Side-chain chemistry of a minibinder for a Persicimonas caeni GTP-binding protein

The exposed edge of a beta sheet poses a double chemical problem: its backbone offers hydrogen bonds with strict geometry, while the side chains around it mix greasy and charged surfaces. The target here, a GTP-binding protein from Persicimonas caeni, presented such an edge beside a helix, and the binder was a 75-residue miniprotein. All structures and binding outcomes were computed, not measured.

Target sequence: MVLCDPDDQLVEWSNQHHYRSAHEHDDQVSSVAFEWDRAFHGEKLQRWLRYFLMLNGAHIFRMKGIVAVDGMDTRMVFQGVHKLFEARSDQPWGDAPRRSQMVFIGRHLDEDVLVSSLEECLI

Starting binder sequence: SVERRRLEAMDEDGNPYSATLTIVDGIIVEVKASSPESKEVFGELEGAPADKLYDLLNKIIERFGLDYIKVHHLN

The two are predicted to dock like this:
């Protein structure tokens, strides 16, 4: 069902990575990563993801997220590779800290808009 | 066991498509499309094995010029 392993290296991607290409105007790929200690409002996050995909889905090369959602004991996991995106809950948080992490790799990513719009979904 | 998936997609022109899949014992037994256009896009999934779902979705993306498909597990 998933295109890649949802547990793969998400924590190690928490640092932002920026790519530079010889074609500054057309080919810049950026990597943005976010982390929060607060839970997300589930309905707001679902609406956010829908709008994010509407605006950015064609330009995303890869995305991963492990997210704490208010009222869920399980992790909300989303991931995507080249236009095919999946969201599901998987395993319980258990004793693990409920930290939300997201990584996006693609073109035309507006980091300031991503951060501000996601922060509006926090509890 | 019964599983459900919601599919949401958009094409290059901004047209939305959606459907809900019902999967029983590994077979997609129902595709409940939100519109006739969504049925044209996703209807072929009916009857297919669930373990072929994303292979078929990749072909659908190419055939219909979709910008993305999101699969949401409802259970």
């Amino acid at each position: 069902m998933v295109l890649c392993d949802p547990d793969d290296q998400l924590v190690e991607w928490s640092n932002q990575h920026h790519y530079r290409s010889a074609h500054e105007h057309d080919d810049q790929v950026s990597s943005v990563a976010f982390e929060w200690d607060r839970a997300f409002h589930g309905e707001k996050l679902q609406r956010w993801l829908r709008y994010f995909l509407m605006l950015n889905g064609a330009h995303i090369f890869r995305m991963k997220g492990i997210v704490a959602v208010d009222g869920m004991d399980t992790r909300m996991v989303f991931q995507g590779v080249h236009k095919l995106f999946e969201a599901r809950s998987d395993q319980p948080w258990g004793d693990a800290p409920r930290r939300s992490q997201m990584v996006f790799i693609g073109r035309h990513l507006d980091e300031d808009v991503l951060v501000s719009s996601l922060e509006e979904c926090l509890i | 066991s019964v599983e459900r998936r919601r599919l949401e997609a958009m094409d290059e022109d901004g047209n939305p498509y959606s459907a809900t899949l019902t999967i029983v014992d590994g077979i997609i037994v129902e595709v409940k499309a939100s519109s006739p256009e969504s049925k044209e896009v996703f209807g072929e999934l009916e009857g297919a094995p669930a373990d072929k779902l994303y292979d078929l979705l990749n072909k659908i993306i190419e055939r219909f010029g979709l910008d993305y498909i999101k699969v949401h597990h409802l259970n």

In the starting model, the binder's fourth strand paired with the target's backbone from Lys83 to Ala87. Some of its side chains faced the target helix bearing Leu49 and Leu53, while the binder's second helix covered target Leu84. Each mutant was built on, and compared with, the current lead, initially this design.

The model suggested that Tyr68 to Gln left affinity lower than before. On the binder's fourth strand, the tyrosine had rested against target Leu53, Gly57, Lys83 and Phe85. The mutant could not be placed reliably, but a smaller, polar amide was probably a poor substitute for a ring on this largely nonpolar patch.

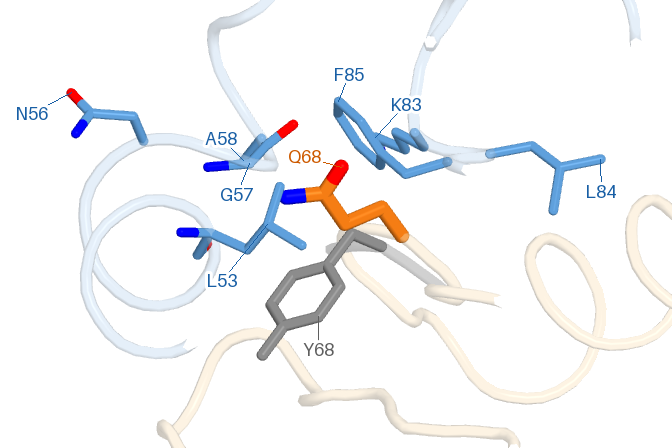
Tyr68 to Gln is overlaid on the earlier complex near target Leu53, Gly57, Lys83 and Phe85, with the old side chain gray, the new one orange and target residues blue. In every panel, a dashed line is a polar contact in that particular model; only those that persist from model to model count as bonds in the text.

For the mutant combining Glu8 to Leu, Tyr54 to Phe and Leu66 to Phe, predicted affinity declined. Binder Glu8, on the first strand, had grazed target Arg50, helical Tyr54 had covered target Leu84, and loop residue Leu66 had brushed target Lys83. Removing a negative charge near arginine may have mattered, but no trustworthy structure emerged and the mutations were not separated.

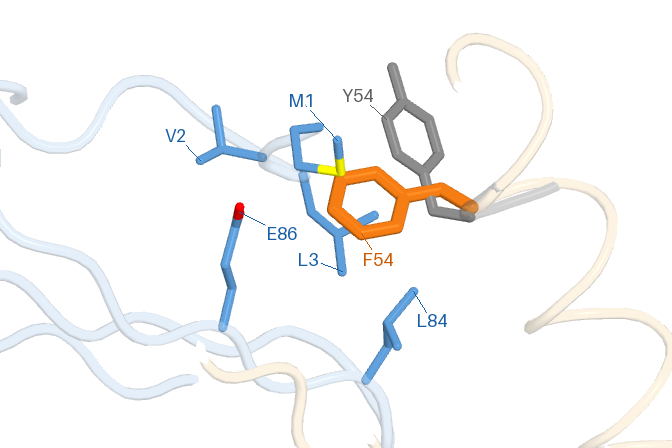
Tyr54 to Phe is overlaid on the earlier complex near target Leu3, Leu84 and Glu86.

Consider next His73 to Phe, which made little difference to predicted binding. This fourth-strand histidine had hydrogen-bonded to target Glu86, leaned on Glu86 and Arg88, and paired with the backbone of Ala87. Phenylalanine cannot make that side-chain bond, so the bond may have been dispensable, although the mutant's placement was uncertain. The current lead kept histidine.

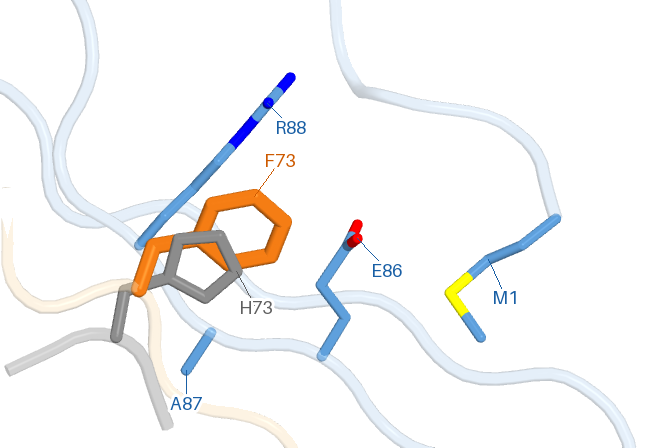
His73 to Phe is shown with target Glu86, Ala87 and Arg88.

There was reason to expect that Tyr68 to Ser, Ile69 to Leu and His72 to Val together made binding weaker. All lay on the binder's pairing strand, where Ile69 had bonded to the backbone of target Lys83 and Phe85, and His72 had only skimmed target Gln46 and Ala87. The new contacts could not be established. Loss of the ring at 68 was a plausible cause, consistent with the glutamine mutant.

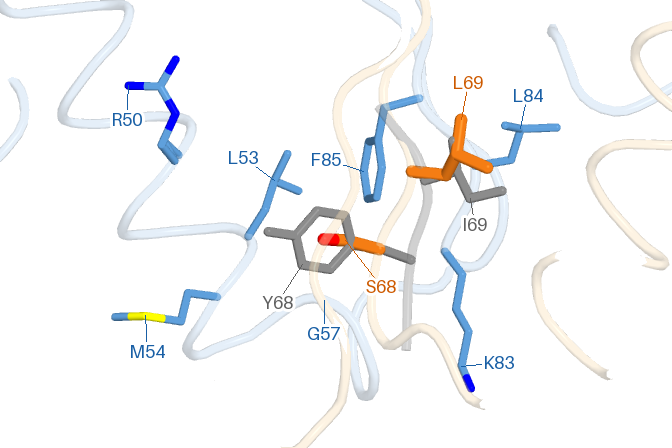
Tyr68 to Ser and Ile69 to Leu are shown with target Leu53, Lys83, Leu84 and Phe85.

The predicted verdict on Lys70 to Arg was that it destabilized binding. This fourth-strand lysine had lain against target Leu49, Leu53 and Phe85, all hydrophobic. No dependable arrangement was found for arginine, whose broad, charged tip may have suited that surface less well.

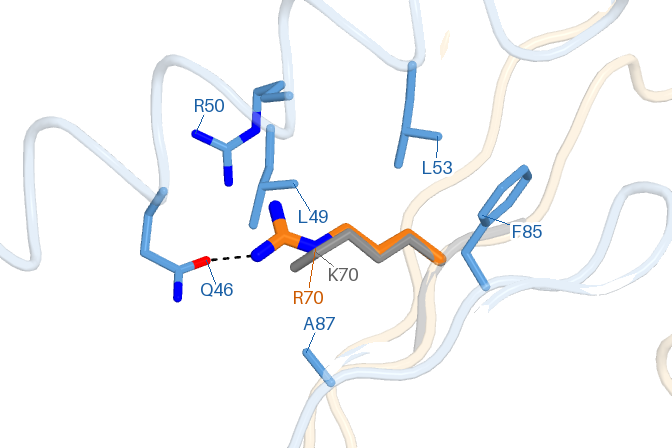
Lys70 to Arg is shown with target Gln46, Leu49, Leu53 and Phe85.

The model suggested that Val71 to Leu lowered affinity. The binder's valine had made backbone hydrogen bonds with target Phe85 and Ala87. Valine branches at its beta carbon and favors an extended strand more than leucine does, which might explain the loss, though the mutant's geometry remained unresolved.

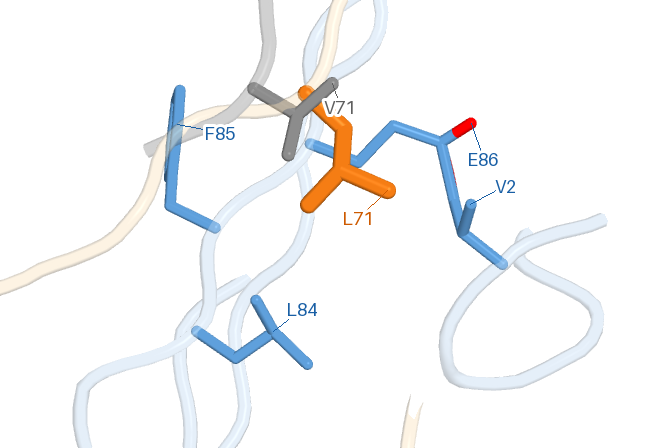
Val71 to Leu is shown with target Leu84, Phe85 and Glu86.

For the Leu57 to Thr mutant, computed affinity declined. The leucine had reached from the binder's second helix to target Leu84. Threonine is shorter, more polar and less comfortable in a helix, so it may have covered that residue poorly; there was no reliable complex to check.

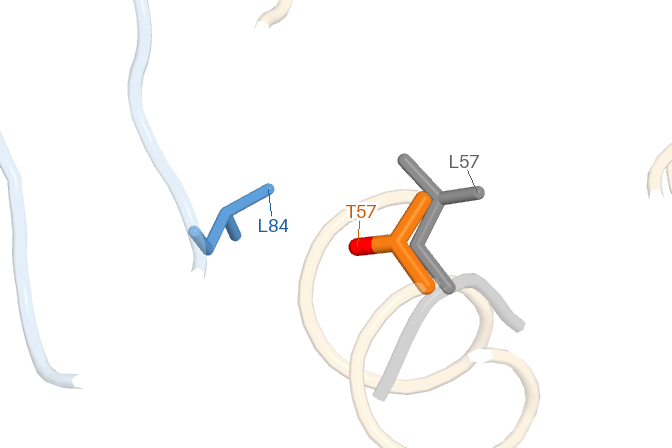
Leu57 to Thr is shown with target Leu84.

Now take His72 to Gln, which greatly helped predicted binding. Where histidine had scarcely reached target Gln46 and Ala87, glutamine settled against Ala87 and hydrogen-bonded to its backbone. A flexible amide apparently met the strand edge more easily than a rigid ring could. This mutant became the current lead.

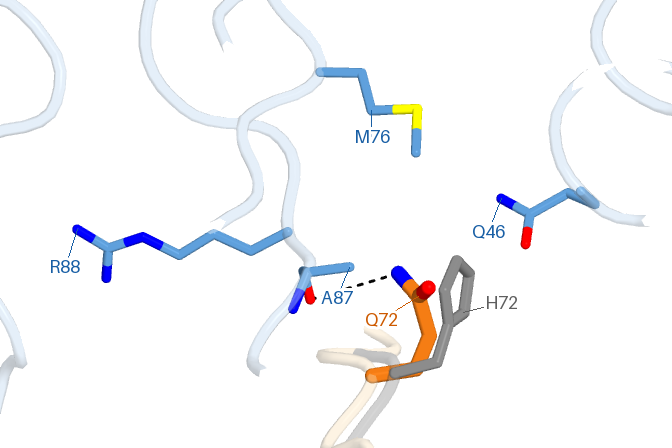
His72 to Gln is shown with target Gln46, Ala87 and Arg88.

There was reason to expect that Lys70 to Met made binding stronger. In the current lead, lysine had hydrogen-bonded to target Gln46 and touched Leu49 and Leu53. Methionine gave up that bond, kept both leucines and added target Phe85, Glu86 and Ala87, suggesting that an uncharged chain fitted this greasy hollow better. The mutation was carried forward, although binder Gln72 lost its hold on target Ala87.

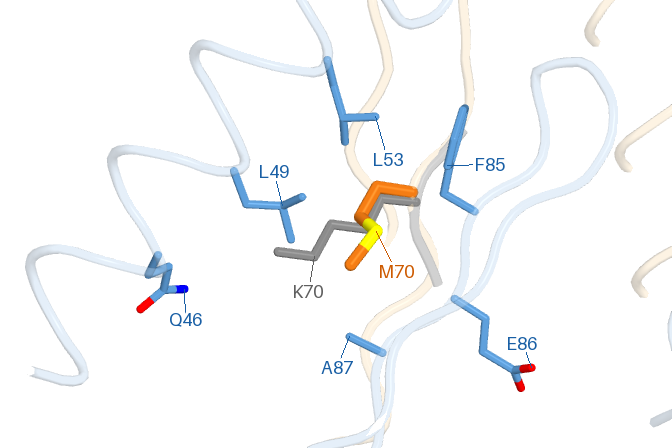
Lys70 to Met is shown with target Gln46, Leu49, Leu53 and Phe85.

Tyr54 to Val was judged about neutral for predicted binding. From the second helix, tyrosine had contacted target Leu3 and Leu84 and hydrogen-bonded to Glu86. Valine lost the bond, kept the leucine contacts and added target Met1. Either the bond was worth little or the new contact offset it, and the current lead stayed as it was.

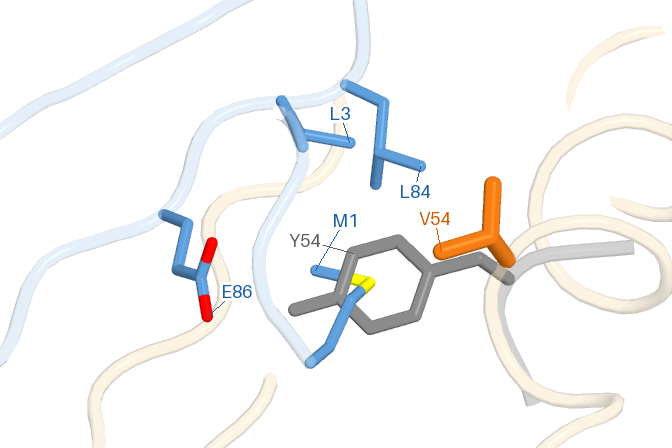
Tyr54 to Val is shown with target Met1, Leu3, Leu84 and Glu86.

The model suggested that Asp51 to Glu, Leu66 to Lys and Tyr68 to Trp left affinity far lower. Binder position 51 had no lasting target contact, and 66 still only brushed target Lys83. Tryptophan kept tyrosine's partners and added a hydrogen bond to the backbone of target Leu53, so the contacts did not explain the drop. Ring bulk or repulsion between lysines remained possibilities.

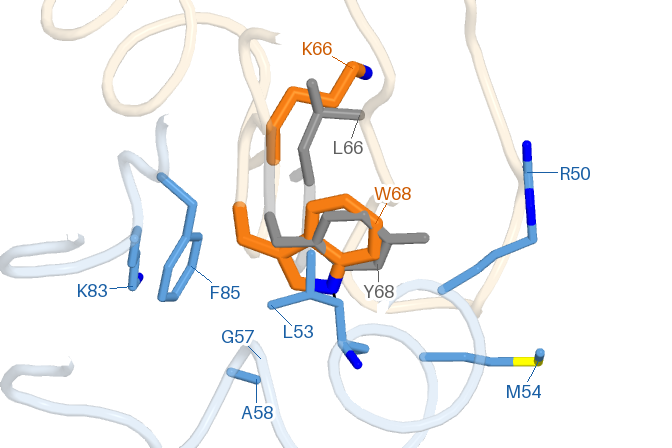
Tyr68 to Trp and Leu66 to Lys are shown with target Leu53, Gly57, Lys83 and Phe85.

For the mutant with Ala50 to Trp, Lys52 to Pro and Tyr54 to Phe, predicted affinity fell. All sat in the second helix, where positions 50 and 52 made no persistent target contact before or after. Phenylalanine retained target Leu84 but lost Leu3 and the bond to Glu86. Since valine had managed without that bond, distortion of the helix by proline was a reasonable, unproven suspect.

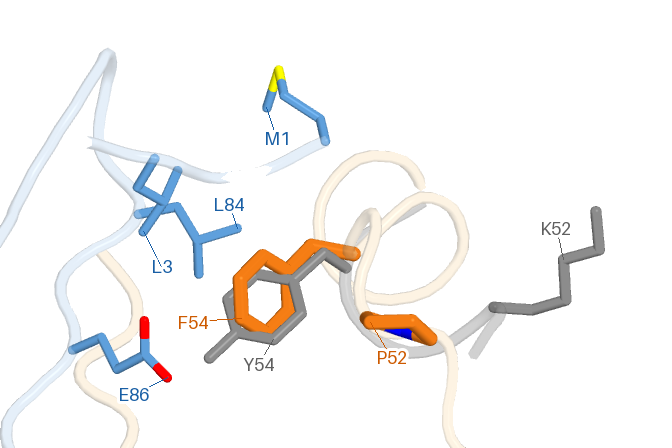
Tyr54 to Phe and Lys52 to Pro are shown with target Leu3, Leu84 and Glu86.

Turn to Tyr54 to Met, Asp67 to Gln and Val71 to Phe, which together hurt predicted binding. Methionine kept only target Leu84, and glutamine, on the fourth strand, loosened the contact with target Ala58. Phenylalanine preserved the backbone pairing and pressed on target Leu84, Phe85 and Glu86. Binder Leu66 gained a backbone bond to target Lys83, but binder Met70 lost target Glu86 and Ala87, so added bulk may have disturbed a neighbor.

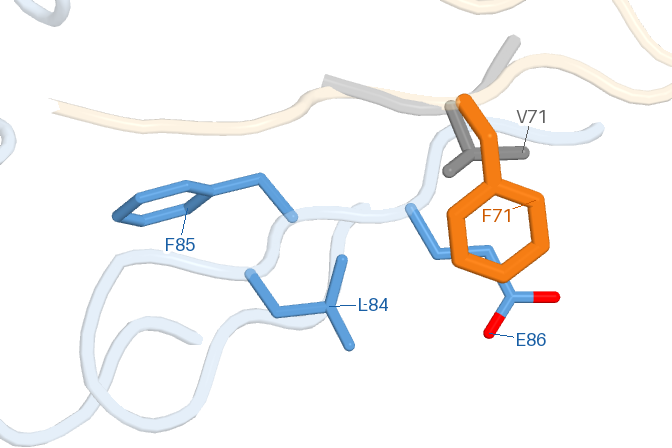
Val71 to Phe is shown with target Leu84, Phe85 and Glu86.

There was reason to expect that Leu57 to Tyr, Ile61 to Met and Ile69 to Thr made binding much weaker. Each kept its partners along target Lys83 to Phe85, while binder Val71 gained contact with target Glu86 and binder His73 a hydrogen bond to target Arg88. The contacts therefore gave no explanation. Perhaps the altered shapes and added polarity upset the packing between the binder's helix and strand.

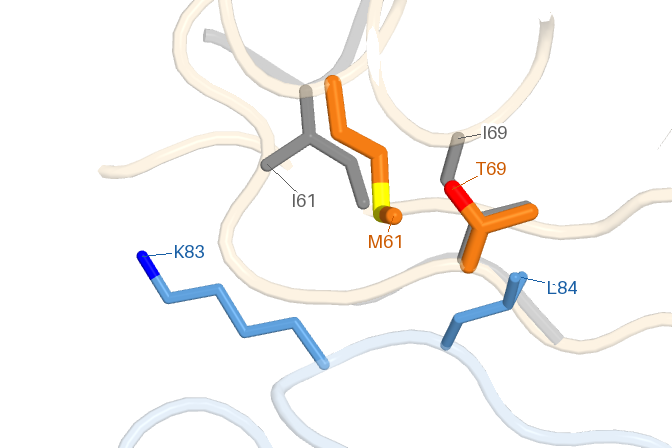
Ile69 to Thr and Ile61 to Met are shown with target Lys83 and Leu84.

The computed verdict on Leu66 to Tyr, Ile69 to Tyr and Met70 to Tyr was that they strongly destabilized binding. Binder Tyr66 made a backbone hydrogen bond to target Lys83 and Tyr69 preserved the strand pairing, but Tyr70 lost target Glu86, and binder Leu57 came away from target Leu84. The large rings may have crowded the interface, though none could be blamed individually.

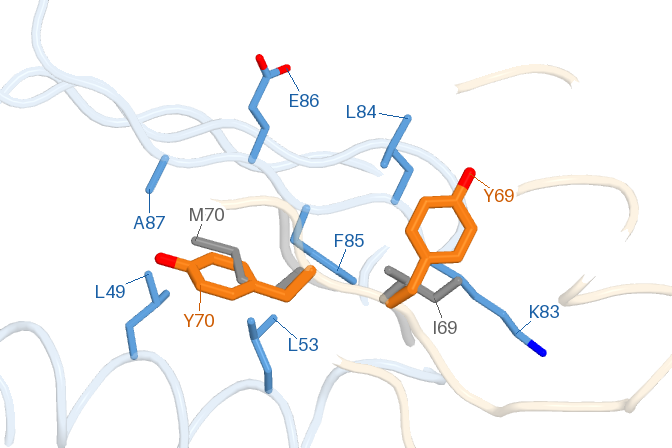
Met70 to Tyr and Ile69 to Tyr are shown with target Leu49, Leu53, Leu84 and Phe85.

The model suggested that Asp51 to Glu, Lys52 to Glu and Met70 to Leu left affinity higher than before. Leucine kept target Leu49, Leu53, Phe85 and Glu86 while releasing Ala87, and binder Asp67 gained a backbone hydrogen bond with target Ala58. Leucine is less flexible than methionine and may have filled the hollow at lower entropic cost. The helical glutamates stayed clear of the target but could have acted indirectly. All three mutations entered the current lead.

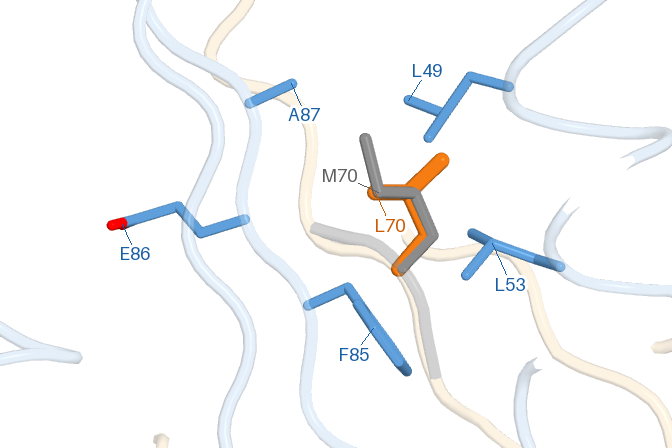
Met70 to Leu is shown near target Leu49, Leu53 and Phe85, with the old binder overlaid on the new complex.

For the Tyr54 to Arg mutant, predicted affinity held roughly steady. Arginine still lay against target Leu84 but did not replace tyrosine's bond to Glu86, despite its complementary charge, while binder Val71 gained contact with that glutamate. As with valine at 54, the bond seemed dispensable. The mutation was not kept.

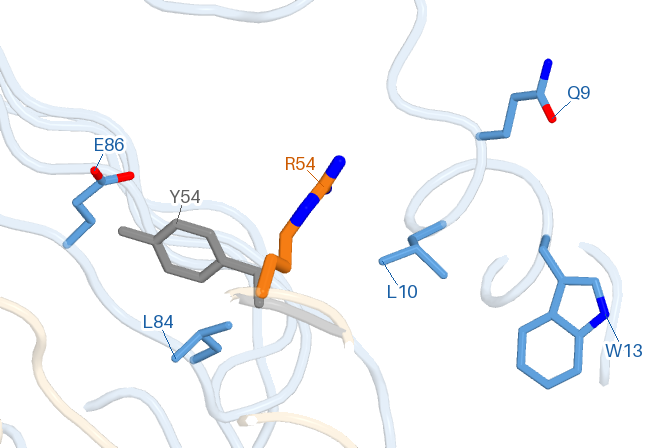
Tyr54 to Arg is shown with target Trp13, Leu84 and Glu86.

The best design overall thus carried Asp51 to Glu, Lys52 to Glu, Lys70 to Leu and His72 to Gln. It was predicted to bind far better than the start, with a confidently modelled interface.

Final binder sequence: SVERRRLEAMDEDGNPYSATLTIVDGIIVEVKASSPESKEVFGELEGAPAEELYDLLNKIIERFGLDYILVQHLN

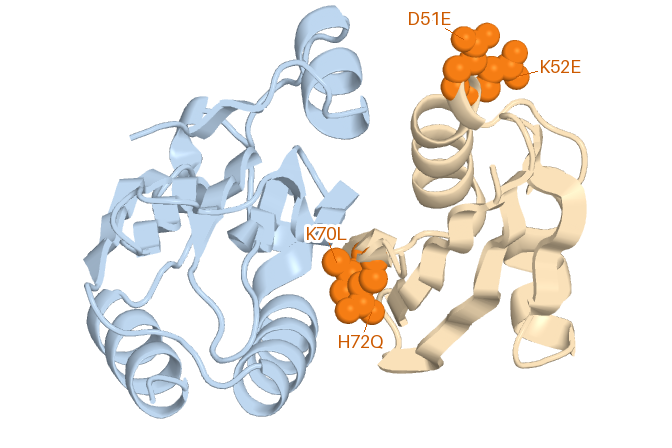
The final complex is shown with the target pale blue, the binder pale orange and the side chains that differ from the start as orange spheres.

Taken together, the predictions favored a binder strand paired to the target through the backbones of positions 69, 71 and 73, with Asp67 bonded to target Ala58. Facing target Leu49, Leu53 and Phe85, they favored tyrosine at binder position 68 and leucine or methionine at 70. Glutamine at 72 gave the largest predicted gain, although its contact did not persist, leaving the reason uncertain. Aliphatic binder residues Leu57, Ile61 and Ile69 covered target Leu84, while on the flank binder Glu8 formed a salt bridge with target Arg50 and binder Met10 met target Met54. Binder positions 54 and 73 tolerated the single substitutions tried. The predictions argued against glutamine at 68, positive charge at 70, leucine at 71 and threonine at 57, and, less certainly because the mutations came in groups, against proline in the second helix or extra aromatic bulk at positions 68 to 71.